Nanobody substitutions at a surface of transcription elongation factor GreAB

The site on the bacterial transcription elongation factor GreAB poses a mixed chemical problem. Acidic side chains, which are costly to bury without partners, lie beside nonpolar ones, which favor exclusion of water. A nanobody must accommodate both. All structures and binding effects described here are calculated, and would have to be tested in the laboratory.

Target sequence: MSTMTSNRTIYITKADMTRLRSLIESMKSSREDLKTLRAELDQAQVVTAEELPEDVISMNSKASLRDLETDELMVYTLVFPAKANIDEGMISVLAPIGTAMLGRKVGDEFAWQIPAGTVRLKVENVLYQPEAAGHFNL

Starting nanobody: QVKLEESGGGLVQAGGSLRLSCAASGRTSNIKEMGWFRQTPGKERELVAAITKYKGITHYADSVKGRFTISRDNAKSTVYLQMNSLKPEDTAVYYCAALDLVLREFYWGPGTQVTVSS

In silico complex, binder last:
């Protein structure tokens, strides 16, 4: 979906789409995180690695997120589940924050409610994107 | 899972002080923020104070500013609430809370009673 409508159309490479669809197919779960990820993929704009803007979070990208309420910065690497390591900031695409990160670009914001108010995060930078670095076999 | 356990509640005379502690255990590495809520019967839980994990940024309810101080011990995954100049209006069950940003989960402790007698 076009960015001019303020709807969040995410960009995903064909390679990542194929692997993400395969991942979802291999799982027999109706968990809310799978429904969200599936919906995001259904609406995604599929592009080649060369077409992918360098400021978009693809699989295996390292990105910084700014908490707009506290001004704290978090750095996460978005990975497939087998590589997840929460203590090292390697976040599964199946985790809620990982699903929210996928395909977002610098400047994108996302939010949710908690008892203390609203958590608001902004993608501040993409520190490493495999496609921009020419690393296509991750 | 994260488990939260409060301690330090009790009975104190108005004008007195108490220090609450909350220890977090389990998978605490993604806890972004911890804090304290309080609740009186018939009312919703209200935020009292919160502190962020990395920069230690604090937030206080207006009703407790200048009297309460939240702090943390990073090495022990523990948050403290120093409550000074206590008023009868501070009487409540105090709940520790924690936010796990990665899993989008919000955890509560079982609560500890604070009673301020006039």
């Amino acid at each position: 979906m076009s960015t001019m409508t303020s709807n969040r159309t995410i960009y995903i490479t064909k390679a990542d789409m194929t692997r993400l669809r395969s991942l979802i197919e291999s799982m027999k779960s109706s968990r809310e995180d799978l429904k969200t990820l599936r919906a995001e993929l259904d609406q995604a704009q599929v592009v080649t690695a060369e077409e992918l803007p360098e400021d978009v979070i693809s699989m295996n990208s390292k990105a910084s997120l700014r908490d707009l309420e506290t001004d704290e910065l978090m750095v996460y690497t978005l990975v497939f589940p087998a590589k997840a390591n929460i203590d090292e900031g390697m976040i599964s695409v199946l985790a809620p924050i990982g699903t929210a990160m996928l395909g977002r670009k610098v400047g994108d914001e996302f939010a949710w409610q908690i008892p203390a108010g609203t958590v608001r995060l902004k993608v501040e930078n993409v520190l490493y994107q495999p496609e921009a670095a020419g690393h296509f076999n991750l | 899972q994260v488990k939260l356990e409060e301690s330090g509640g009790g009975l104190v005379q108005a004008g007195g002080s108490l220090r609450l502690s909350c220890a977090a255990s389990g998978r605490t590495s993604n806890i972004k923020e911890m804090g304290w809520f309080r609740q009186t019967p018939g009312k919703e839980r209200e935020l009292v104070a919160a502190i962020t994990k990395y920069k230690g940024i604090t937030h206080y309810a207006d009703s407790v500013k200048g009297r309460f101080t939240i702090s943390r011990d990073n090495a022990k995954s523990t948050v403290y609430l120093q409550m000074n100049s206590l008023k009868p209006e501070d009487t409540a069950v105090y709940y520790c809370a924690a936010l796990d940003l990665v899993l989008r989960e919000f955890y509560w402790g079982p609560g500890t009673q604070v009673t301020v007698s006039s």

Numbering is sequential along each chain rather than by an antibody scheme. Residues belong to the nanobody unless marked as the target's. Each round modifies the baseline, the best design so far.

Round 1. p.Tyr54Gly + p.Leu101Pro is predicted to impair binding severely. In the baseline, Tyr54 in CDR2 touches and forms a backbone hydrogen bond with target Glu72, while Leu101 in CDR3 rests against target Met74, Ile97, Trp112 and Leu121. The variant cannot be placed reliably, perhaps because glycine removes contact surface and proline constrains the loop.

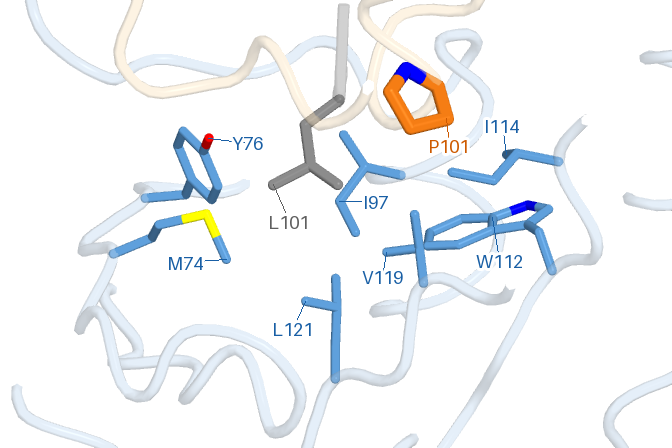
p.Leu101Pro near target Met74, Ile97, Trp112 and Leu121, with the old side chain gray, the new one orange and target residues blue. These views use one predicted model apiece and draw its polar contacts as dashes; some don't hold up in repeat predictions, and the text doesn't count them.

Round 2. With p.Lys55Arg + p.Val102Asp + p.Phe106Ser, predicted affinity is far lower. No dependable complex emerges. Lys55 originally hydrogen-bonds to target Asp71 and Glu72, Val102 contacts target Tyr76, Ile91 and Ile97, and Phe106 covers target Ile114 and Pro115. Aspartate in nonpolar surroundings and the loss of an aromatic ring are both plausible penalties.

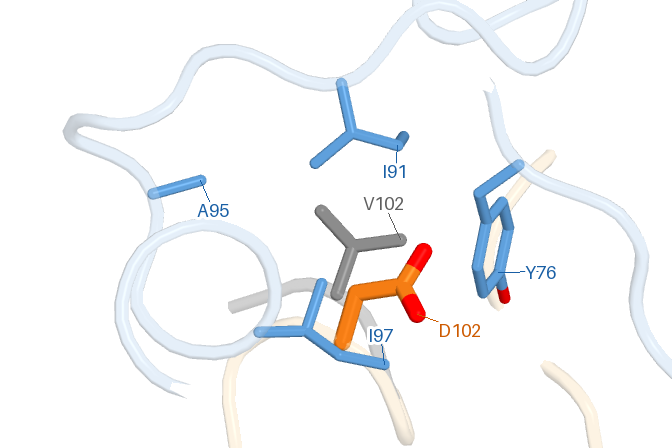
p.Val102Asp, superimposed on the baseline pose, near target Tyr76, Ile91 and Ile97.

Round 3. p.Lys55Gly + p.Leu101Met gives much lower predicted affinity. The binding mode becomes uncertain. Glycine removes the side chain lying along target Glu72, and flexible methionine may fit the patch around target Met74 less well than branched leucine.

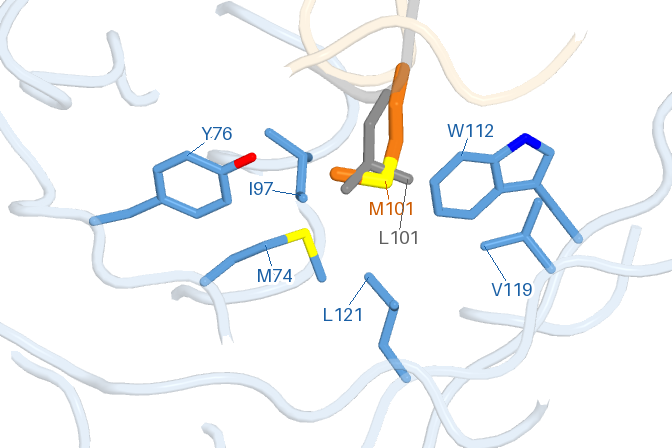
p.Leu101Met near target Met74, Ile97 and Trp112.

Round 4. p.Gly56Arg + p.Ile57Leu + p.Arg104Ser is predicted to impair binding greatly. In the baseline, Gly56 grazes target Glu72, Ile57 leans on it, and Arg104 lies against target Pro96 and Trp112. Serine is probably too short to replace that contact, although the variant's orientation is too uncertain to tell.

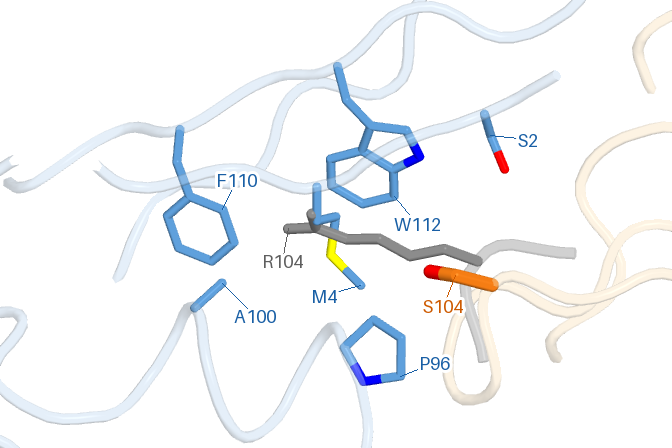
p.Arg104Ser near target Pro96 and Trp112.

Round 5. p.Lys32Arg + p.Tyr54Phe + p.Val102Ile is predicted to improve binding greatly, and becomes the baseline. In CDR1, Arg32 keeps lysine's salt bridge to target Asp67, adds one to Glu69, and trades target Met74 and Thr70 for Val119. Phe54 still touches target Glu72, without the backbone hydrogen bond. Ile102 retains valine's nonpolar partners and its backbone hydrogen bond to target Ile97. The nanobody repositions, bringing Leu47 and His59 onto target Ala116 while Ser29 and Asn30 lose their hold on target Asp87 and Ile86. Broader charge pairing and fuller packing may contribute, but no substitution is isolated.

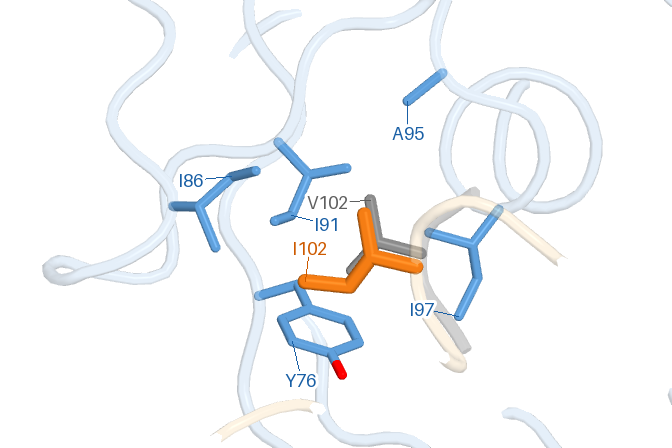
p.Val102Ile near target Tyr76, Ile91 and Ile97.

Round 6. Predicted affinity is far lower with p.Glu33Thr + p.Ala50Phe. The original residues only brush target Ala116, with Glu33 also near target Ile114, and neither replacement makes a persistent contact. The nanobody moves, losing the salt bridges from Arg32 and from Arg27 to target Asp87. The harm may therefore be indirect.

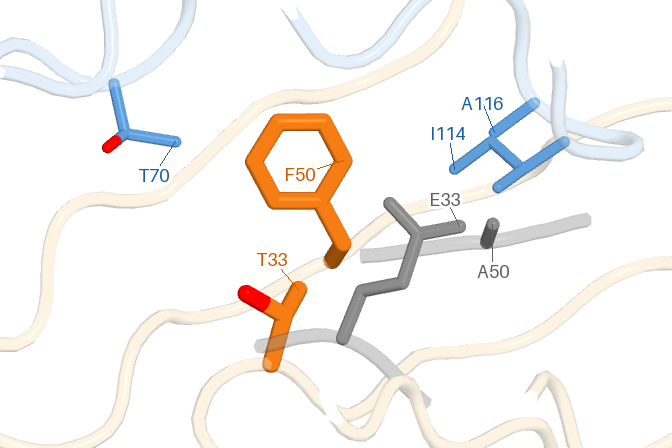
p.Glu33Thr + p.Ala50Phe near target Ile114 and Ala116.

Round 7. p.Phe54Tyr + p.Ile57Arg + p.Ile102Thr sharply lowers predicted affinity. No reliable arrangement is found. Arginine might seem suited to target Glu69, which Ile57 now touches, but any benefit is hidden. Threonine may be unfavorable because it brings a hydroxyl toward target Ile91 and Ile97.

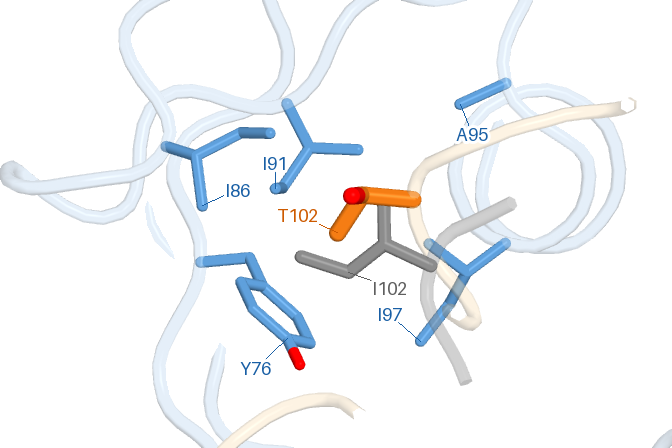
p.Ile102Thr near target Tyr76, Ile91 and Ile97.

Round 8. p.Phe54His + p.Ile102Leu + p.Arg104Tyr is predicted to impair binding heavily. The substitutions alter contacts with target Glu72, Ile97 and Trp112, respectively, and leave the complex poorly defined. Leucine preserves isoleucine's size but moves its branch, so shape may matter at position 102.

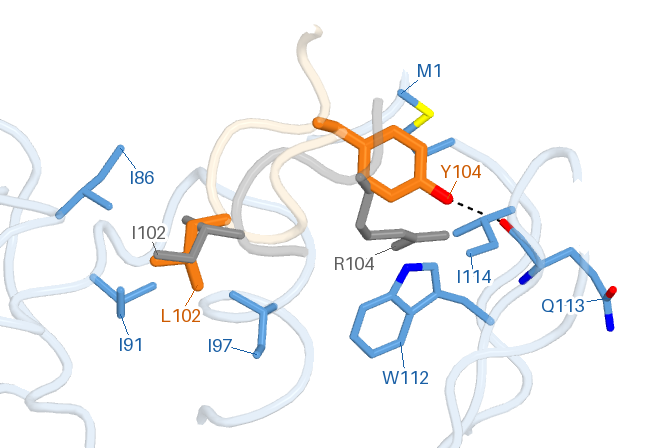
p.Arg104Tyr + p.Ile102Leu near target Ile91, Ile97 and Trp112.

Round 9. For p.Glu33Tyr + p.Leu101Phe + p.Leu103Val, predicted affinity is much lower. No trustworthy placement results. Glu33 and Leu103 have only marginal baseline contacts, whereas Leu101 meets target Met74 and Trp112. The added rings may crowd the interface.

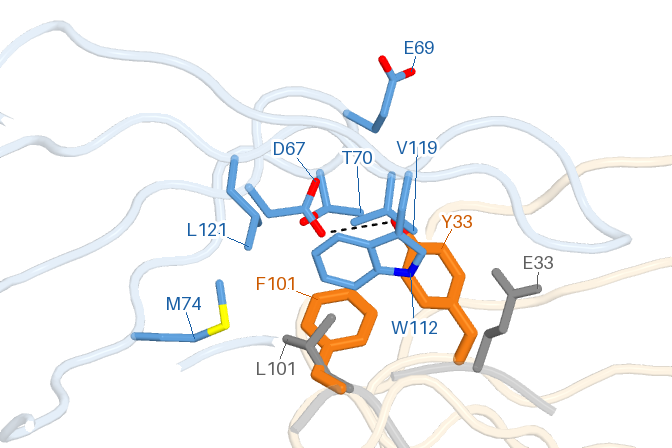
p.Leu101Phe + p.Glu33Tyr near target Glu69, Met74 and Trp112.

Round 10. p.Leu101Gln + p.Arg104Tyr is predicted to impair binding markedly. Gln101 keeps target Met74 but loses Trp112. Tyr104 retains target Trp112 and exchanges Pro96 for Ile97 and Val119, while Arg32 loses target Glu69 and Val119. A polar amide on a nonpolar patch and displacement of Arg32 could both contribute.

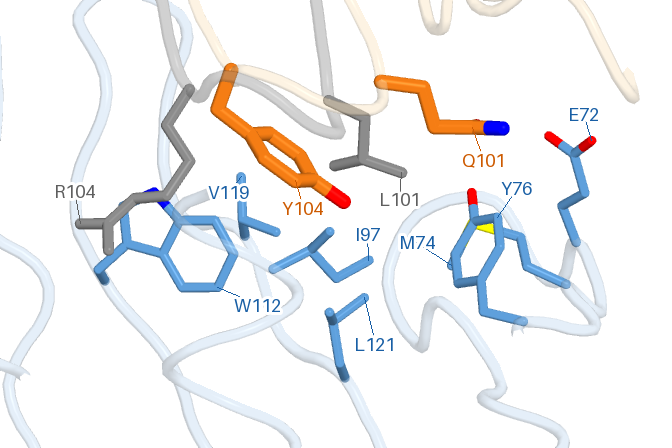
p.Arg104Tyr + p.Leu101Gln near target Met74, Ile97, Trp112 and Val119.

Round 11. Predicted affinity is lower for p.Leu101Val + p.Leu103Met. The shorter Val101 retains target Trp112 but not Met74. Met103 meets target Pro96 more fully than leucine does, apparently too little to offset this and the loss of the Arg32 salt bridges.

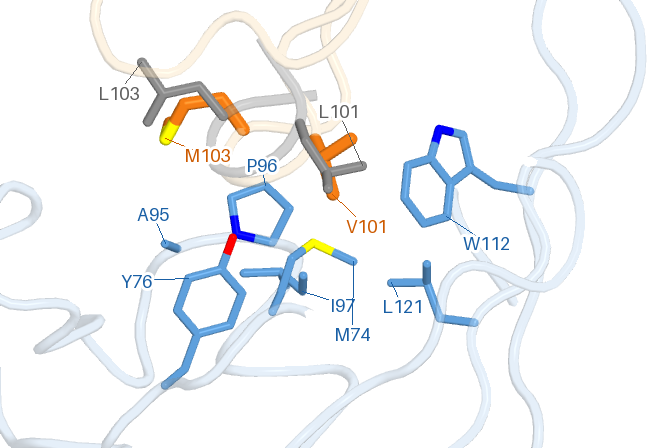
p.Leu101Val + p.Leu103Met near target Met74, Pro96 and Trp112.

Round 12. p.Glu33Leu + p.Ile57Arg + p.Leu99Ile yields far lower predicted affinity. In the baseline, Leu99 in CDR3 touches target Ile114, Glu33 skims it, and Ile57 meets target Glu69. The variant has no credible docked arrangement, so contacts cannot identify the cause.

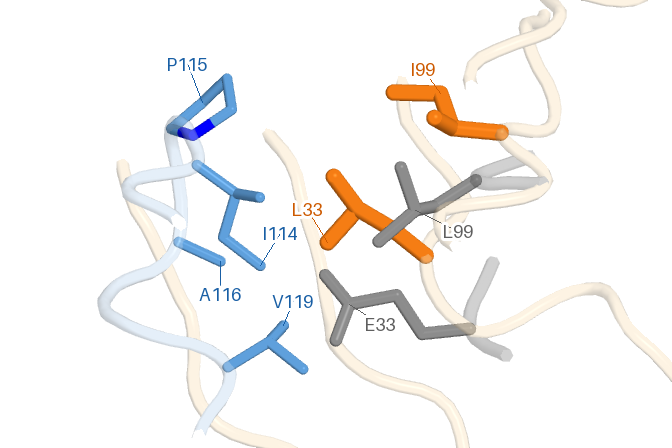
p.Glu33Leu + p.Leu99Ile near target Ile114, Pro115 and Ala116.

Round 13. p.Asn30Gln + p.Leu103Ser is predicted to impair binding. The longer Gln30 makes fuller contact with target Ile86, and Ser103, like leucine, only grazes target Pro96. Salt bridges from Arg27 to target Asp87 and Arg32 to target Glu69 disappear, which may outweigh the added packing.

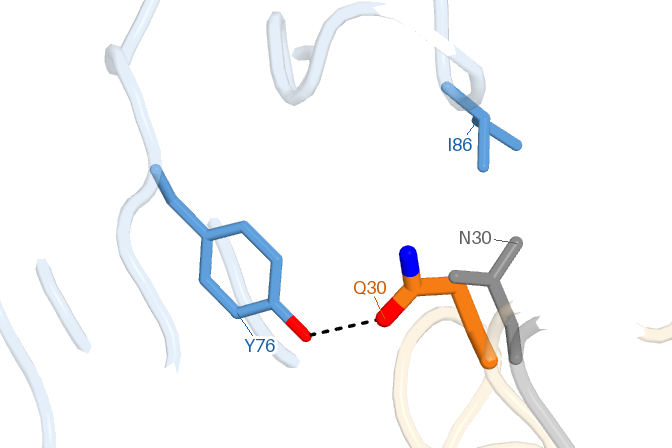
p.Asn30Gln near target Tyr76 and Ile86.

Round 14. With p.His59Met + p.Ile102Met, predicted affinity is much lower. His59 in CDR2 normally rests on target Ala116, and Ile102 against target Tyr76, Ile91 and Ile97. The variant's placement is unresolved. Unbranched methionine may support the backbone hydrogen bond at position 102 less well than isoleucine.

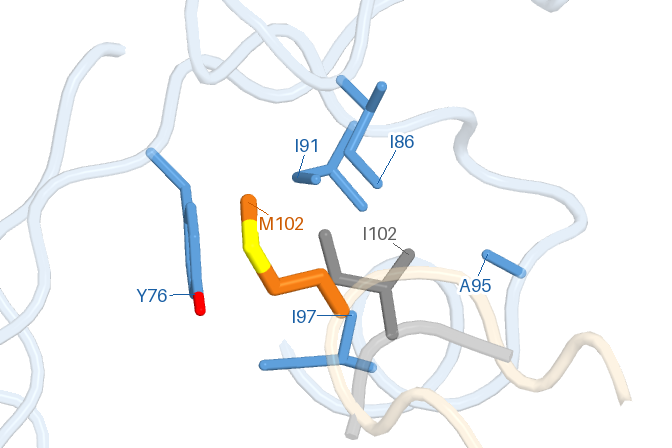
p.Ile102Met near target Tyr76, Ile91 and Ile97.

Round 15. p.Arg104Met + p.Phe106Tyr is predicted to improve binding, and is carried forward as the baseline. Met104 keeps arginine's contacts with target Pro96 and Trp112 and adds Val119. Tyr106 meets target Pro115 as phenylalanine does, while Leu101 loses target Trp112. A long, flexible, uncharged side chain plausibly suits the nonpolar surface at position 104, though the tyrosine may also contribute.

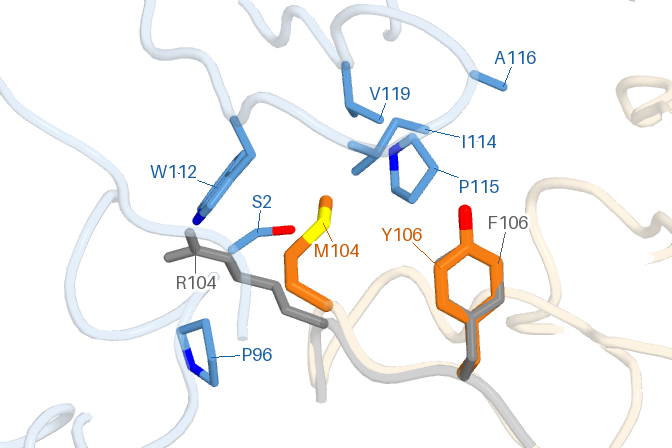
p.Arg104Met + p.Phe106Tyr near target Pro96, Trp112, Pro115 and Val119.

Round 16. p.Asn30Phe + p.Arg32Lys is predicted to impair binding substantially. Phe30 turns glancing contacts with target Tyr76 and Ile86 into firm ones. Lys32 keeps target Asp67 but pairs with Glu72 instead of Glu69 and loses Val119. Phe54 also leaves target Glu72. The result is consistent with a preference for arginine at position 32, without isolating it.

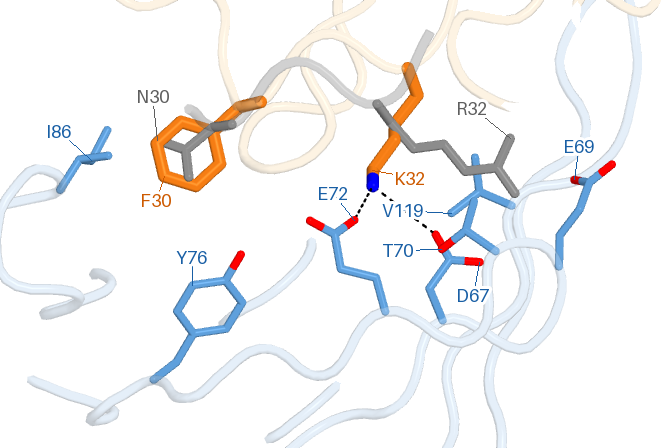
p.Arg32Lys + p.Asn30Phe near target Asp67, Glu69, Glu72, Tyr76 and Ile86.

Round 17. Predicted affinity is far lower with p.Glu33Gln + p.Lys53Ala + p.Leu99Val. Gln33 settles against target Ile114, Pro115 and Ala116, but Ala53 cannot keep lysine's salt bridge to target Glu72, and Val99 scarcely reaches target Ile114. Arg32 switches from target Glu69 to Glu72. Disrupted charge pairing and reduced packing at position 99 probably outweigh the gains.

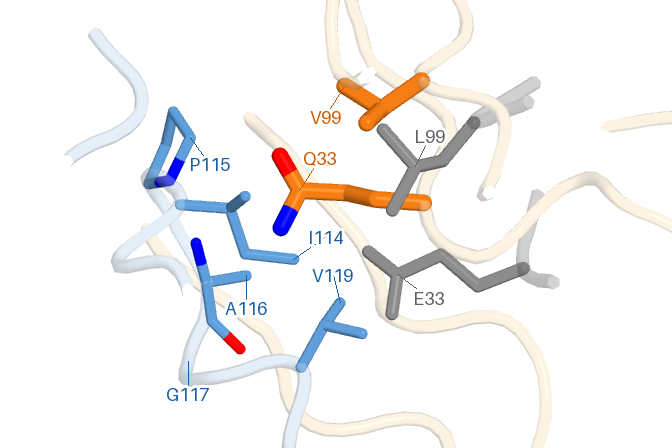
p.Glu33Gln + p.Leu99Val near target Ile114, Pro115 and Ala116.

The best design is that of round 15, carrying p.Lys32Arg + p.Tyr54Phe + p.Val102Ile + p.Arg104Met + p.Phe106Tyr. Its predicted affinity is far higher than at the start, and its interface is modelled with confidence.

Final nanobody: QVKLEESGGGLVQAGGSLRLSCAASGRTSNIREMGWFRQTPGKERELVAAITKFKGITHYADSVKGRFTISRDNAKSTVYLQMNSLKPEDTAVYYCAALDLILMEYYWGPGTQVTVSS

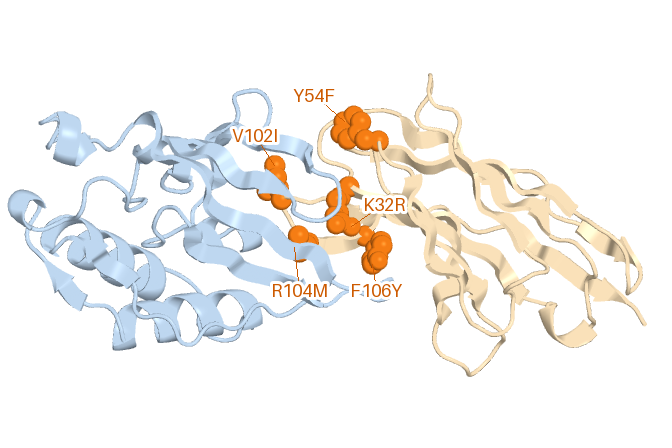
The final complex, with the target pale blue, the nanobody pale orange and side chains that differ from the start as orange spheres.

The predictions favor basic residues facing this target's acids: Arg32 at target Asp67 and Glu69, Lys53 at target Glu72, and Arg27 at target Asp87. Phe54 and Ile57 lie alongside that acidic strand and loop. On the nonpolar surface, they favor Leu101 at target Met74, a beta-branched hydrophobic Ile102 backbone-bonded to target Ile97, and flexible Met104 at target Pro96, Trp112 and Val119. Leu99, an aromatic residue at 106, and framework Phe37 and Leu47 cover target Ile114 to Ala116.

The predictions disfavor polar or differently branched residues at 102, serine or tyrosine at 104, replacement of Glu33, Leu99 or Leu101, and peripheral packing gained at the expense of salt bridges. Because every round combines substitutions, these preferences remain inferences.